Client: The target is a Bet v I/Major latex protein domain-containing protein from Populus.
Target sequence: MGVITLENEFAVAVAPAKLFKAYCLEIDTLLPKILPEHIKSSEIIEGNGGPGTIRKITFAEGKELSYAKQKIEAIDEENLTYSFSLIEANVWKDAVEKVTYEHKFVPTPEGGSICKRTSTYYIKGDA
Starting nanobody, numbered sequentially: QVQLQESGGGLVQAGGSLRLSCAASGNTENNELSGWYRQAPGKEREFVAAITSNGNTDYADSVKGRFTISRDNAKNTVYLQMNSLKPEDTAVYYCASNIFRYWGQGTQVTVSS

A model of the two together, with the target as the first chain:
């Protein structure tokens, strides 16, 4: 099992609380609308939107139907942090166990946000 | 959308070195994680090395200290420098990109005793 981490920051011209609400709480209705050429659907298959919820995301691009399953790990509205994992994706061909994404939304002086994201990749040794 | 081409494989004597290259073409943006797997005859495919877009690396225990993964972002190319090669390193080596979403066709490495 290999574990490797990548840290990134993204600037977004949306205030932190609004961005958190849209990205973490309204994603099922927003993803197909904002990325229709990439996302065919996003649906809850387990849970009610809180931690432990599993979503199946079906992608529009590609000749074969492709999907990923997302599990919500943590939501913290007070500190504006949000974590989820991709726990299954058919394109990985069993090479990846999961990928965990941790997000924090920090205000900018201009009224937007910096989204700080830590990605952790869990790589299978045999696949 | 992304096409990967391995090169640099071949026949080498034990103790020798090879450098594999994995050139990516197409939509090469957002390549957060790339790496190498290998498969020897009659064995399952096994992880060799991985590298993130910012240069963090990980290696299988069997190759630590002998293999080095690196990347050249300007060329969209990932490299595997293989030193102190052993007969058990004989395999087809596959590169992968975009969190192992895309895979190359493989390049043969054969290490003779």
């Amino acid at each position: 099992m290999g574990v490797i981490t990548l840290e990134n920051e993204f600037a977004v011209a949306v205030a932190p609380a609004k961005l958190f609400k849209a990205y973490c709480l309204e994603i099922d209705t927003l993803l197909p609308k904002i990325l229709p050429e990439h996302i065919k659907s996003s649906e809850i298959i387990e849970g009610n939107g809180g931690p432990g919820t599993i979503r199946k995301i079906t992608f529009a691009e590609g000749k074969e139907l492709s999907y990923a399953k997302q599990k919500i790990e943590a939501i913290d509205e007070e500190n504006l942090t949000y974590s989820f994992s991709l726990i299954e994706a058919n394109v990985w061909k069993d090479a990846v166990e999961k990928v965990t994404y941790e997000h924090k939304f920090v205000p900018t002086p201009e009224g937007g946000s910096i989204c700080k994201r830590t990605s952790t990749y869990y790589i299978k040794g045999d696949a | 959308q992304v096409q990967l081409q391995e090169s640099g494989g071949g026949l080498v004597q034990a103790g020798g070195s090879l450098r594999l290259s994995c050139a990516a073409s197409g939509n090469t943006e957002n390549n957060e994680l790339s790496g190498w797997y290998r498969q020897a005859p009659g064995k399952e495919r096994e992880f060799v090395a991985a590298i993130t877009s910012n240069g963090n690396t990980d290696y299988a225990d069997s190759v630590k200290g002998r293999f080095t993964i690196s990347r050249d972002n300007a060329k969209n190319t990932v490299y595997l420098q293989m030193n102190s090669l052993k007969p058990e390193d004989t395999a087809v080596y596959y590169c992968a990109s975009n969190i192992f979403r895309y895979w190359g066709q493989g390049t043969q490495v054969t290490v003779s005793s």

Consultant: Every structure and outcome here is a computed prediction, and none rests on measured binding.

Client: What does L33A+D58F+F100E do to the nanobody?

Consultant: It is predicted to diminish binding greatly, and its placement on the target is uncertain. At the start, binder L33 in CDR1 rests against target I4, Y121 and I123, and F100 in CDR3 against A95, V96 and I123, while D58 in CDR2 only grazes the target. Shrinking one hydrophobic side chain and charging another plausibly undermines that nonpolar surface, though the three edits cannot be separated.

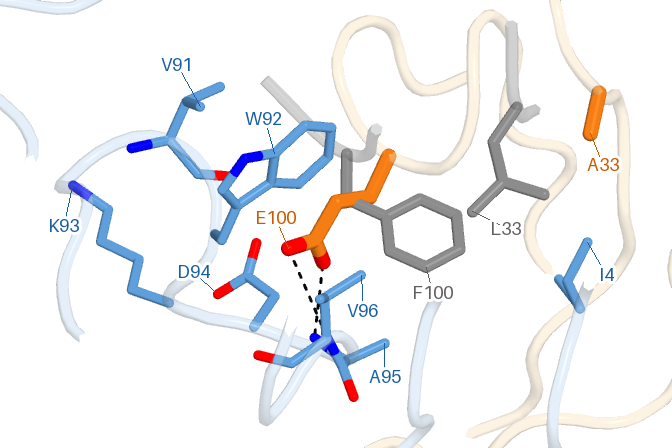
F100E and L33A near target I4, A95 and V96, with old side chains gray, new ones orange and target residues blue. Dashes in these pictures mark polar contacts in a single prediction; the text follows the consensus of the predictions, so the two can differ.

Client: How about N54D in CDR2?

Consultant: The edit is predicted to boost binding and becomes the baseline. Like asparagine, the aspartate lies against target L6, but it adds a hydrogen bond to the backbone of E7. A carboxylate is a good acceptor for an exposed backbone NH, which may explain the gain.

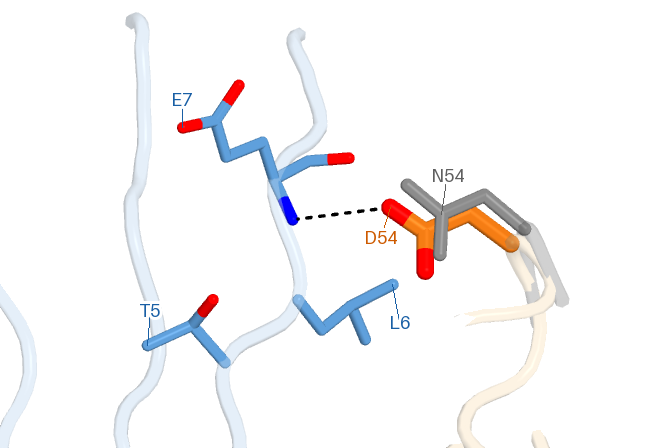
N54D beside target T5, L6 and E7.

Client: And D58N?

Consultant: Predicted binding is essentially unchanged, so the baseline keeps D58. The aspartate merely brushes target G2, V3 and I4, whereas asparagine hydrogen-bonds to the V3 backbone and contacts I4. An added bond at the rim may only replace one with water.

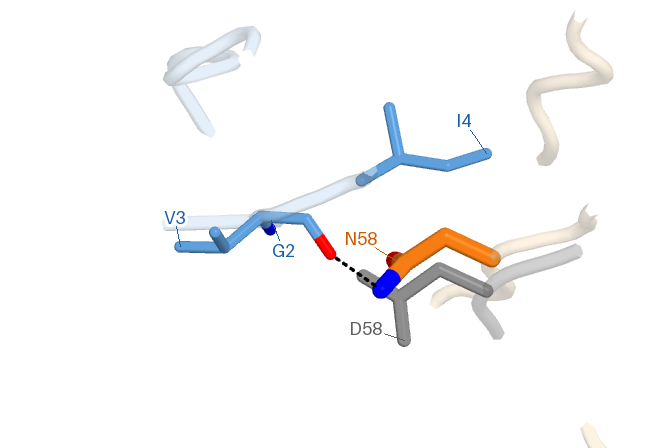
D58N beside target G2, V3 and I4.

Client: What happens with N56V?

Consultant: This is predicted to diminish binding sharply. Binder N56 in CDR2 both leans on target I4 and hydrogen-bonds to the backbone of T5. Valine keeps the I4 contact but has no polar group for the bond, and binder D54 also loses its bond to E7. The amide seems to help secure CDR2 along this strand.

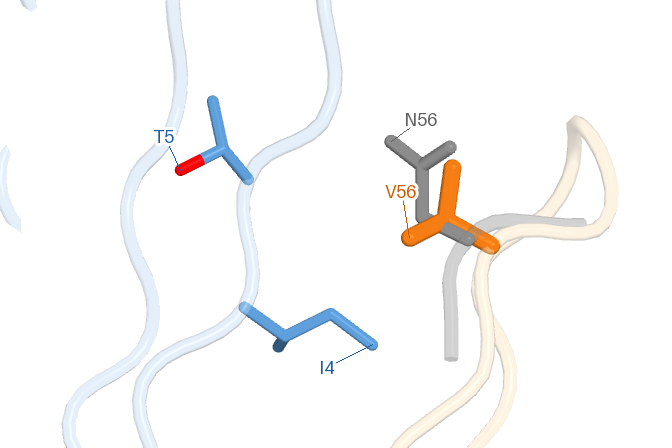
N56V next to target I4 and T5.

Client: What about N98H+I99V+R101I, all in CDR3?

Consultant: Together they are predicted to boost binding, and all three enter the baseline. Binder position 98 has no lasting target contact either way. V99 keeps target Y121, leaves V96 and makes a backbone hydrogen bond to W92. I101 retains V91 but gives up the arginine's salt bridge to E64. That bridge looks dispensable, as does binder D54's bond to E7, which also disappears, but no single edit can take the credit.

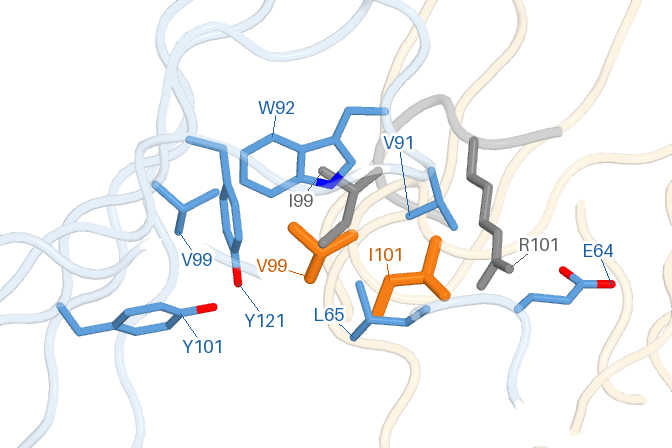
I99V and R101I among target E64, V91, W92 and Y121.

Client: How does D54E+F100Y+I101M fare?

Consultant: The variant is predicted to diminish binding and is dropped. Binder E54 still meets target L6, Y100 keeps V96 while trading I123 for A95, and M101 reaches L65 as well as V91. The longer, more flexible glutamate and methionine may cost more to hold in place, but the contacts show no clear cause.

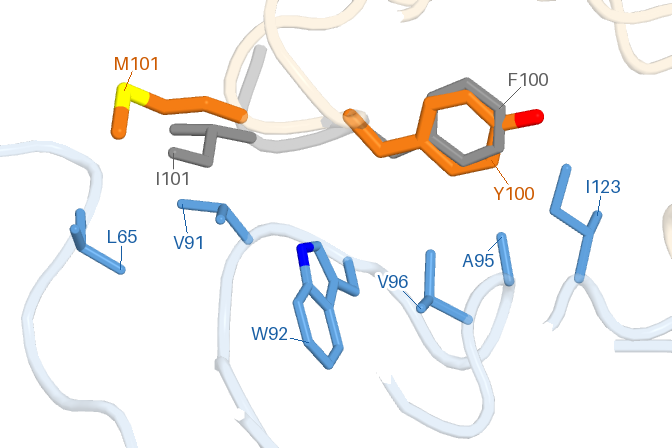
F100Y and I101M near target L65, V91, A95, V96 and I123.

Client: What is the outcome of L33V+S53G+D54N?

Consultant: Expect it to diminish binding greatly. Binder V33 still touches target Y121 and N54 still touches L6, while G53 loses the serine's faint contact with L6. So little changes that the contacts do not explain the drop. Reverting position 54 undoes an earlier gain, and glycine may loosen CDR2.

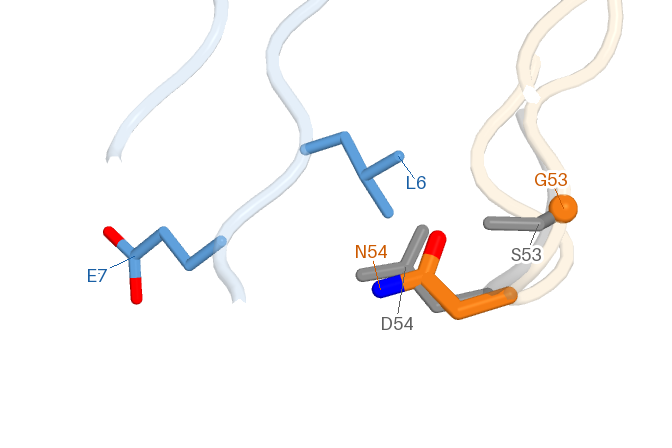
D54N and S53G near target L6 and E7.

Client: And S53N+D54S+N56S?

Consultant: This combination is predicted to diminish binding substantially. Binder N53 moves against target L6, but S54 now only skims it. S56 hardly reaches I4 and T5, and the backbone hydrogen bond is gone. Serine is polar but probably too short to replace the asparagine.

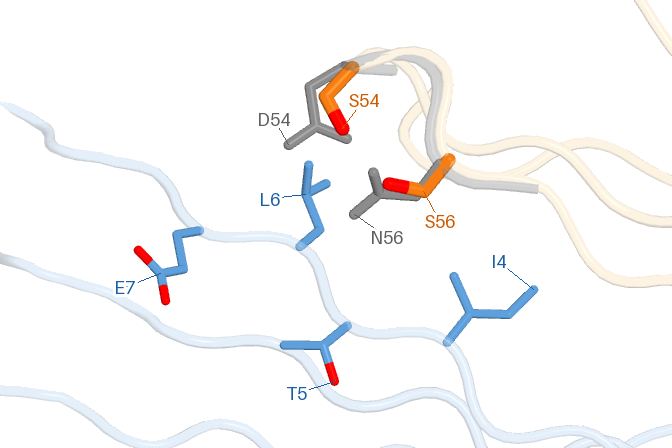
N56S and D54S along target I4, T5, L6 and E7.

Client: What do you make of D54K+N56F+I101Y?

Consultant: The models have it diminishing binding heavily. Binder K54 contacts target L6 and bonds to the E7 backbone, and Y101 covers L65 and V91. F56, however, loses both the I4 contact and the T5 bond. Given the N56V result, that loss is a likely contributor, and a bond to E7 does not rescue it.

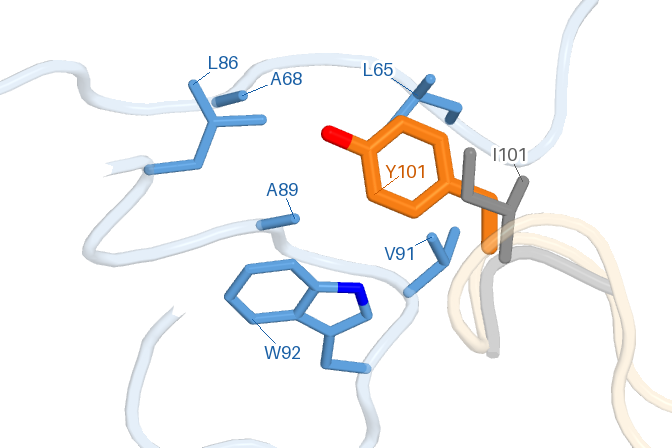
I101Y near target L65, V91 and W92.

Client: How about T52V+S53G+N56D in CDR2?

Consultant: It is predicted to diminish binding by a wide margin. Binder V52 keeps the threonine's contacts with target I4 and L6 and adds Y121, and G53 stays marginal. D56 slips away from I4 and loses the T5 bond. Aspartate matches asparagine in size but lacks its NH2, which suggests a hydrogen-bond donor matters here.

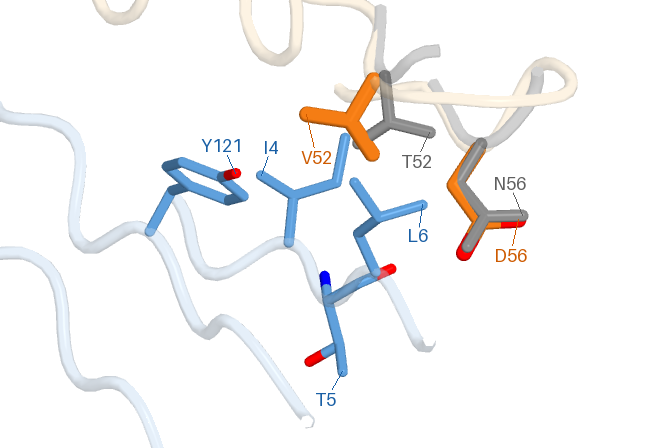
T52V and N56D beside target I4, T5, L6 and Y121.

Client: What comes of E29Y+T57V+F100Y?

Consultant: These edits are predicted to boost binding, and the baseline takes all three. Neither Y29 in CDR1 nor V57 in CDR2 holds a stable target contact. Binder Y100 sits on target A95 and V96 instead of V96 and I123. Elsewhere, binder R45 gains a bond to the K93 backbone and T52 reaches Y121, although Y37 loses its bond to A95 and E44 nears the similarly charged D126. Tyrosine is the direct change at the interface, but it also appeared in a variant that fared worse, so its share is unresolved.

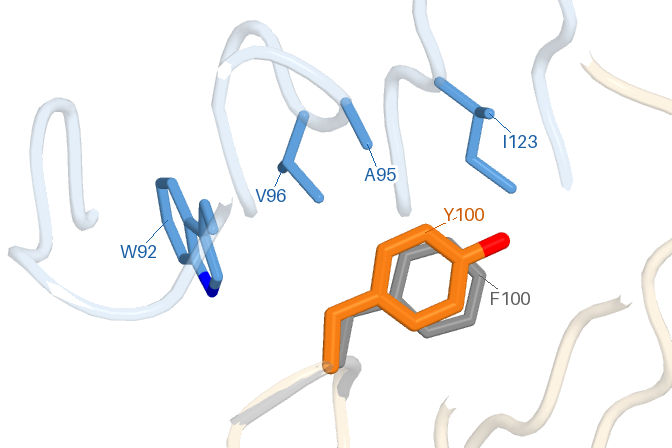
F100Y near target W92, A95, V96 and I123.

Client: And E32D+L33F+Y100F?

Consultant: The prediction is greatly diminished binding, without a reliable bound arrangement. In the baseline, binder E32 in CDR1 touches target L6, hydrogen-bonds to N8 and Y121, and forms a salt bridge with R117. Aspartate may be too short for that network, and phenylalanine may crowd L33's place against Y121 and I123. Y100F restores a residue that earlier baselines tolerate, making it a less likely cause.

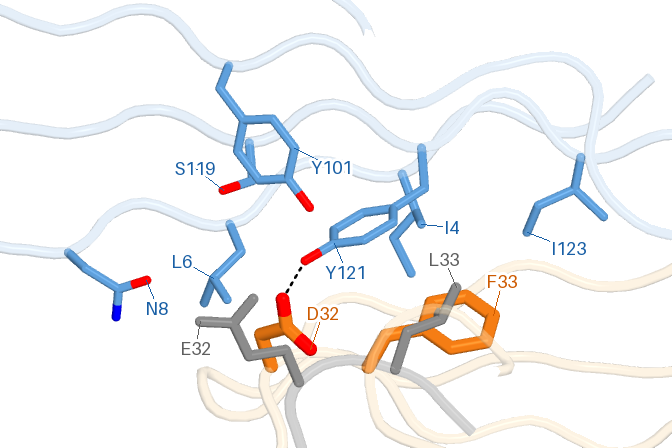
E32D and L33F near target L6, N8, Y121 and I123.

Client: What does A50D+N56G+Y100W give?

Consultant: It is expected to diminish binding severely, and the model cannot place the binder with confidence. Binder A50 in CDR2 lies just at the edge of target I4 and I123, a poor setting for a charge. Glycine removes the N56 amide, and tryptophan may be too large beside A95 and V96. Any of these could contribute.

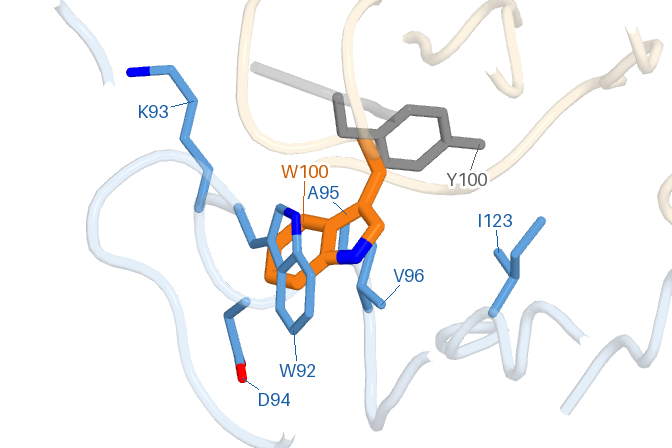
Y100W near target A95, V96 and I123, with the variant overlaid on the earlier design's pose.

Client: What about T52N alone?

Consultant: That edit is predicted to diminish binding greatly, leaving no trustworthy pose. Binder T52 nestles among target I4, L6 and Y121. Asparagine swaps a compact, branched side chain with a methyl group for a longer polar one, which presumably suits this hydrophobic patch poorly.

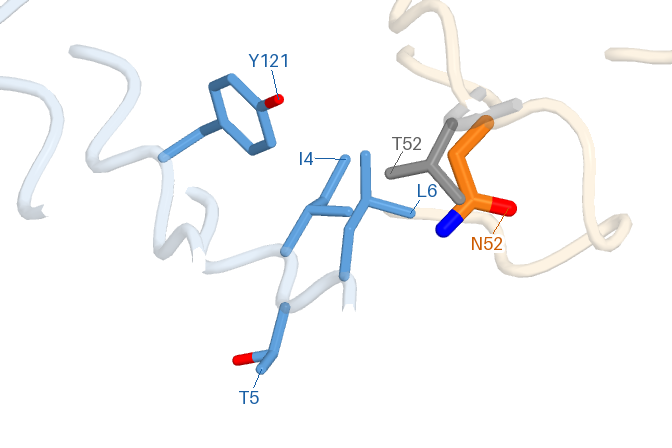
T52N among target I4, L6 and Y121.

Client: How does T52S+Y100G+I101L compare?

Consultant: Predicted binding is much diminished. Binder S52 holds target I4 but loses L6 and Y121, again pointing to the threonine's methyl group. G100 scarcely meets V91 and A95, and V99 loses its backbone bond to W92. L101 keeps L65 and V91 and adds E64, so the two shrunken side chains are the likelier causes.

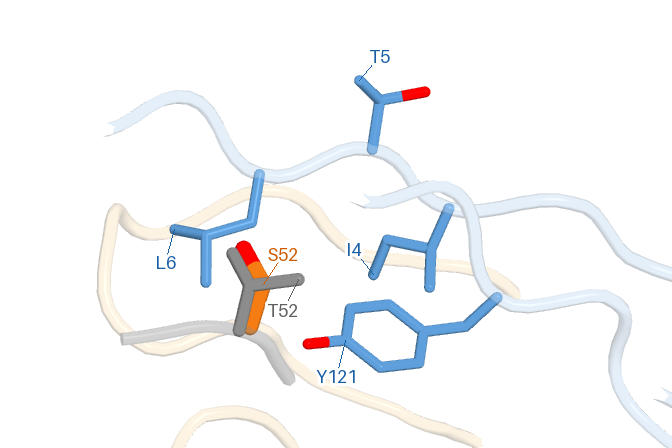
T52S near target I4, L6 and Y121.

Client: And Y100V by itself?

Consultant: It is predicted to diminish binding markedly. Valine keeps target V96 but misses A95, while binder R45 loses its bond to K93 and T52 its contact with Y121. Being hydrophobic appears insufficient at this position: the ring's breadth may help seat the rest of the interface.

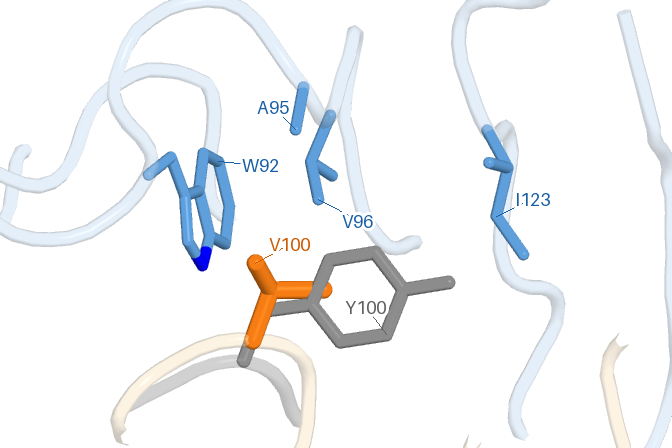
Y100V beside target A95, V96 and I123.

Client: What is the effect of I101G?

Consultant: Binding is predicted to diminish steeply. Binder I101 covers target L65 and V91, whereas glycine only brushes E64 and V91. Binder Y102 also leaves E64, and T52 leaves Y121. The side chain probably bridges two target loops, and glycine may additionally make CDR3 floppier.

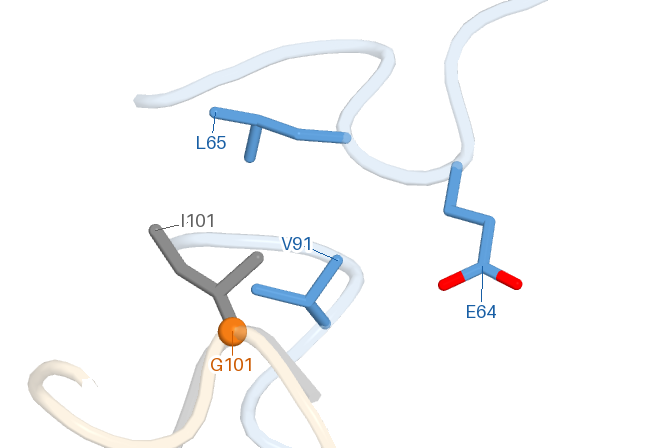
I101G near target E64, L65 and V91.

Client: How about S53P+V99A+Y102R?

Consultant: The trio is predicted to diminish binding greatly, and its docking is doubtful. Proline could distort CDR2 near target L6, alanine offers less than binder V99 to pack against Y121, and arginine replaces the Y102 ring lying on E64. A possible charge pairing with E64 brings no evident rescue, though the individual effects are unknown.

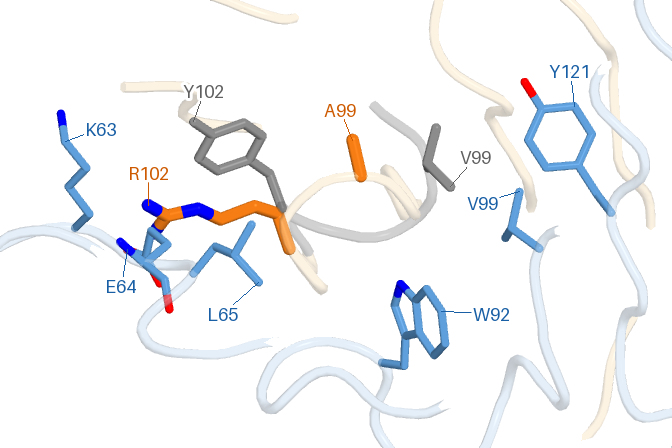
V99A and Y102R near target E64, W92 and Y121, with the variant overlaid on the earlier design's pose.

Client: And E32Q+V99I+I101M?

Consultant: This is predicted to diminish binding strongly. Binder I99 and M101 preserve their predecessors' contacts. Q32 keeps target L6 and the bond to Y121, but loses the N8 bond and the R117 salt bridge. The missing negative charge is the most apparent explanation, although the edit is not isolated.

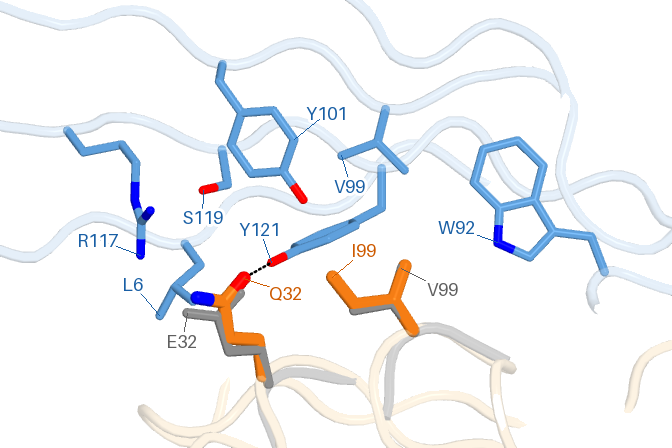
E32Q and V99I near target L6, W92, R117 and Y121.

Client: Which design is best overall?

Consultant: The baseline carrying E29Y+N54D+T57V+N98H+I99V+F100Y+R101I. Its predicted binding is far better than the start's, and its interface is modelled with confidence.
Final sequence: QVQLQESGGGLVQAGGSLRLSCAASGNTYNNELSGWYRQAPGKEREFVAAITSDGNVDYADSVKGRFTISRDNAKNTVYLQMNSLKPEDTAVYYCASHVYIYWGQGTQVTVSS

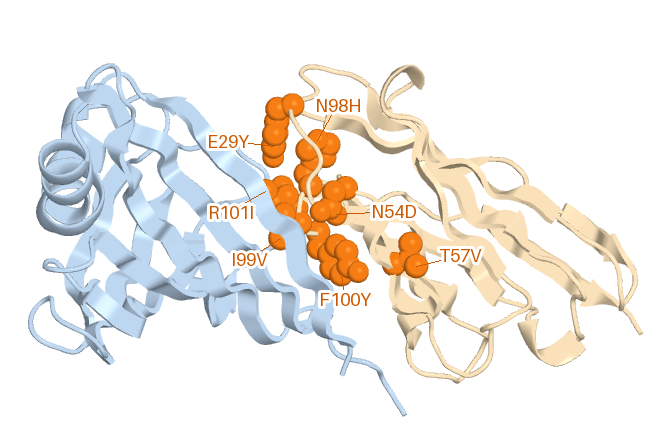
The whole final complex, with the target pale blue, the binder pale orange and side chains that differ from the start as orange spheres.

Client: What does this target want from a binder?

Consultant: The predictions favor close hydrophobic packing with a few well-placed polar groups. Along the target's first strand, they favor compact threonine at binder 52 against I4, L6 and Y121, aspartate at 54 beside L6, and asparagine at 56 bonding to the T5 backbone. In CDR1, they favor glutamate at 32 for target N8, R117 and Y121, and leucine at 33 on Y121 and I123, though that evidence comes from combined edits.

In CDR3, they favor valine at 99 against Y121, a tyrosine or phenylalanine ring at 100 on A95 and V96, and a substantial hydrophobic side chain such as isoleucine at 101 across L65 and V91. Binder framework residues Y37, R45, F47 and W103 complete the surface against target K93, A95, I123 and G125.

The predictions argue against replacing N56, putting a more polar residue at 52, shrinking 100 or 101, and probably shortening or neutralizing E32. Extra hydrogen bonds at the rim, as at binder 58, are not enough on their own to boost predicted binding.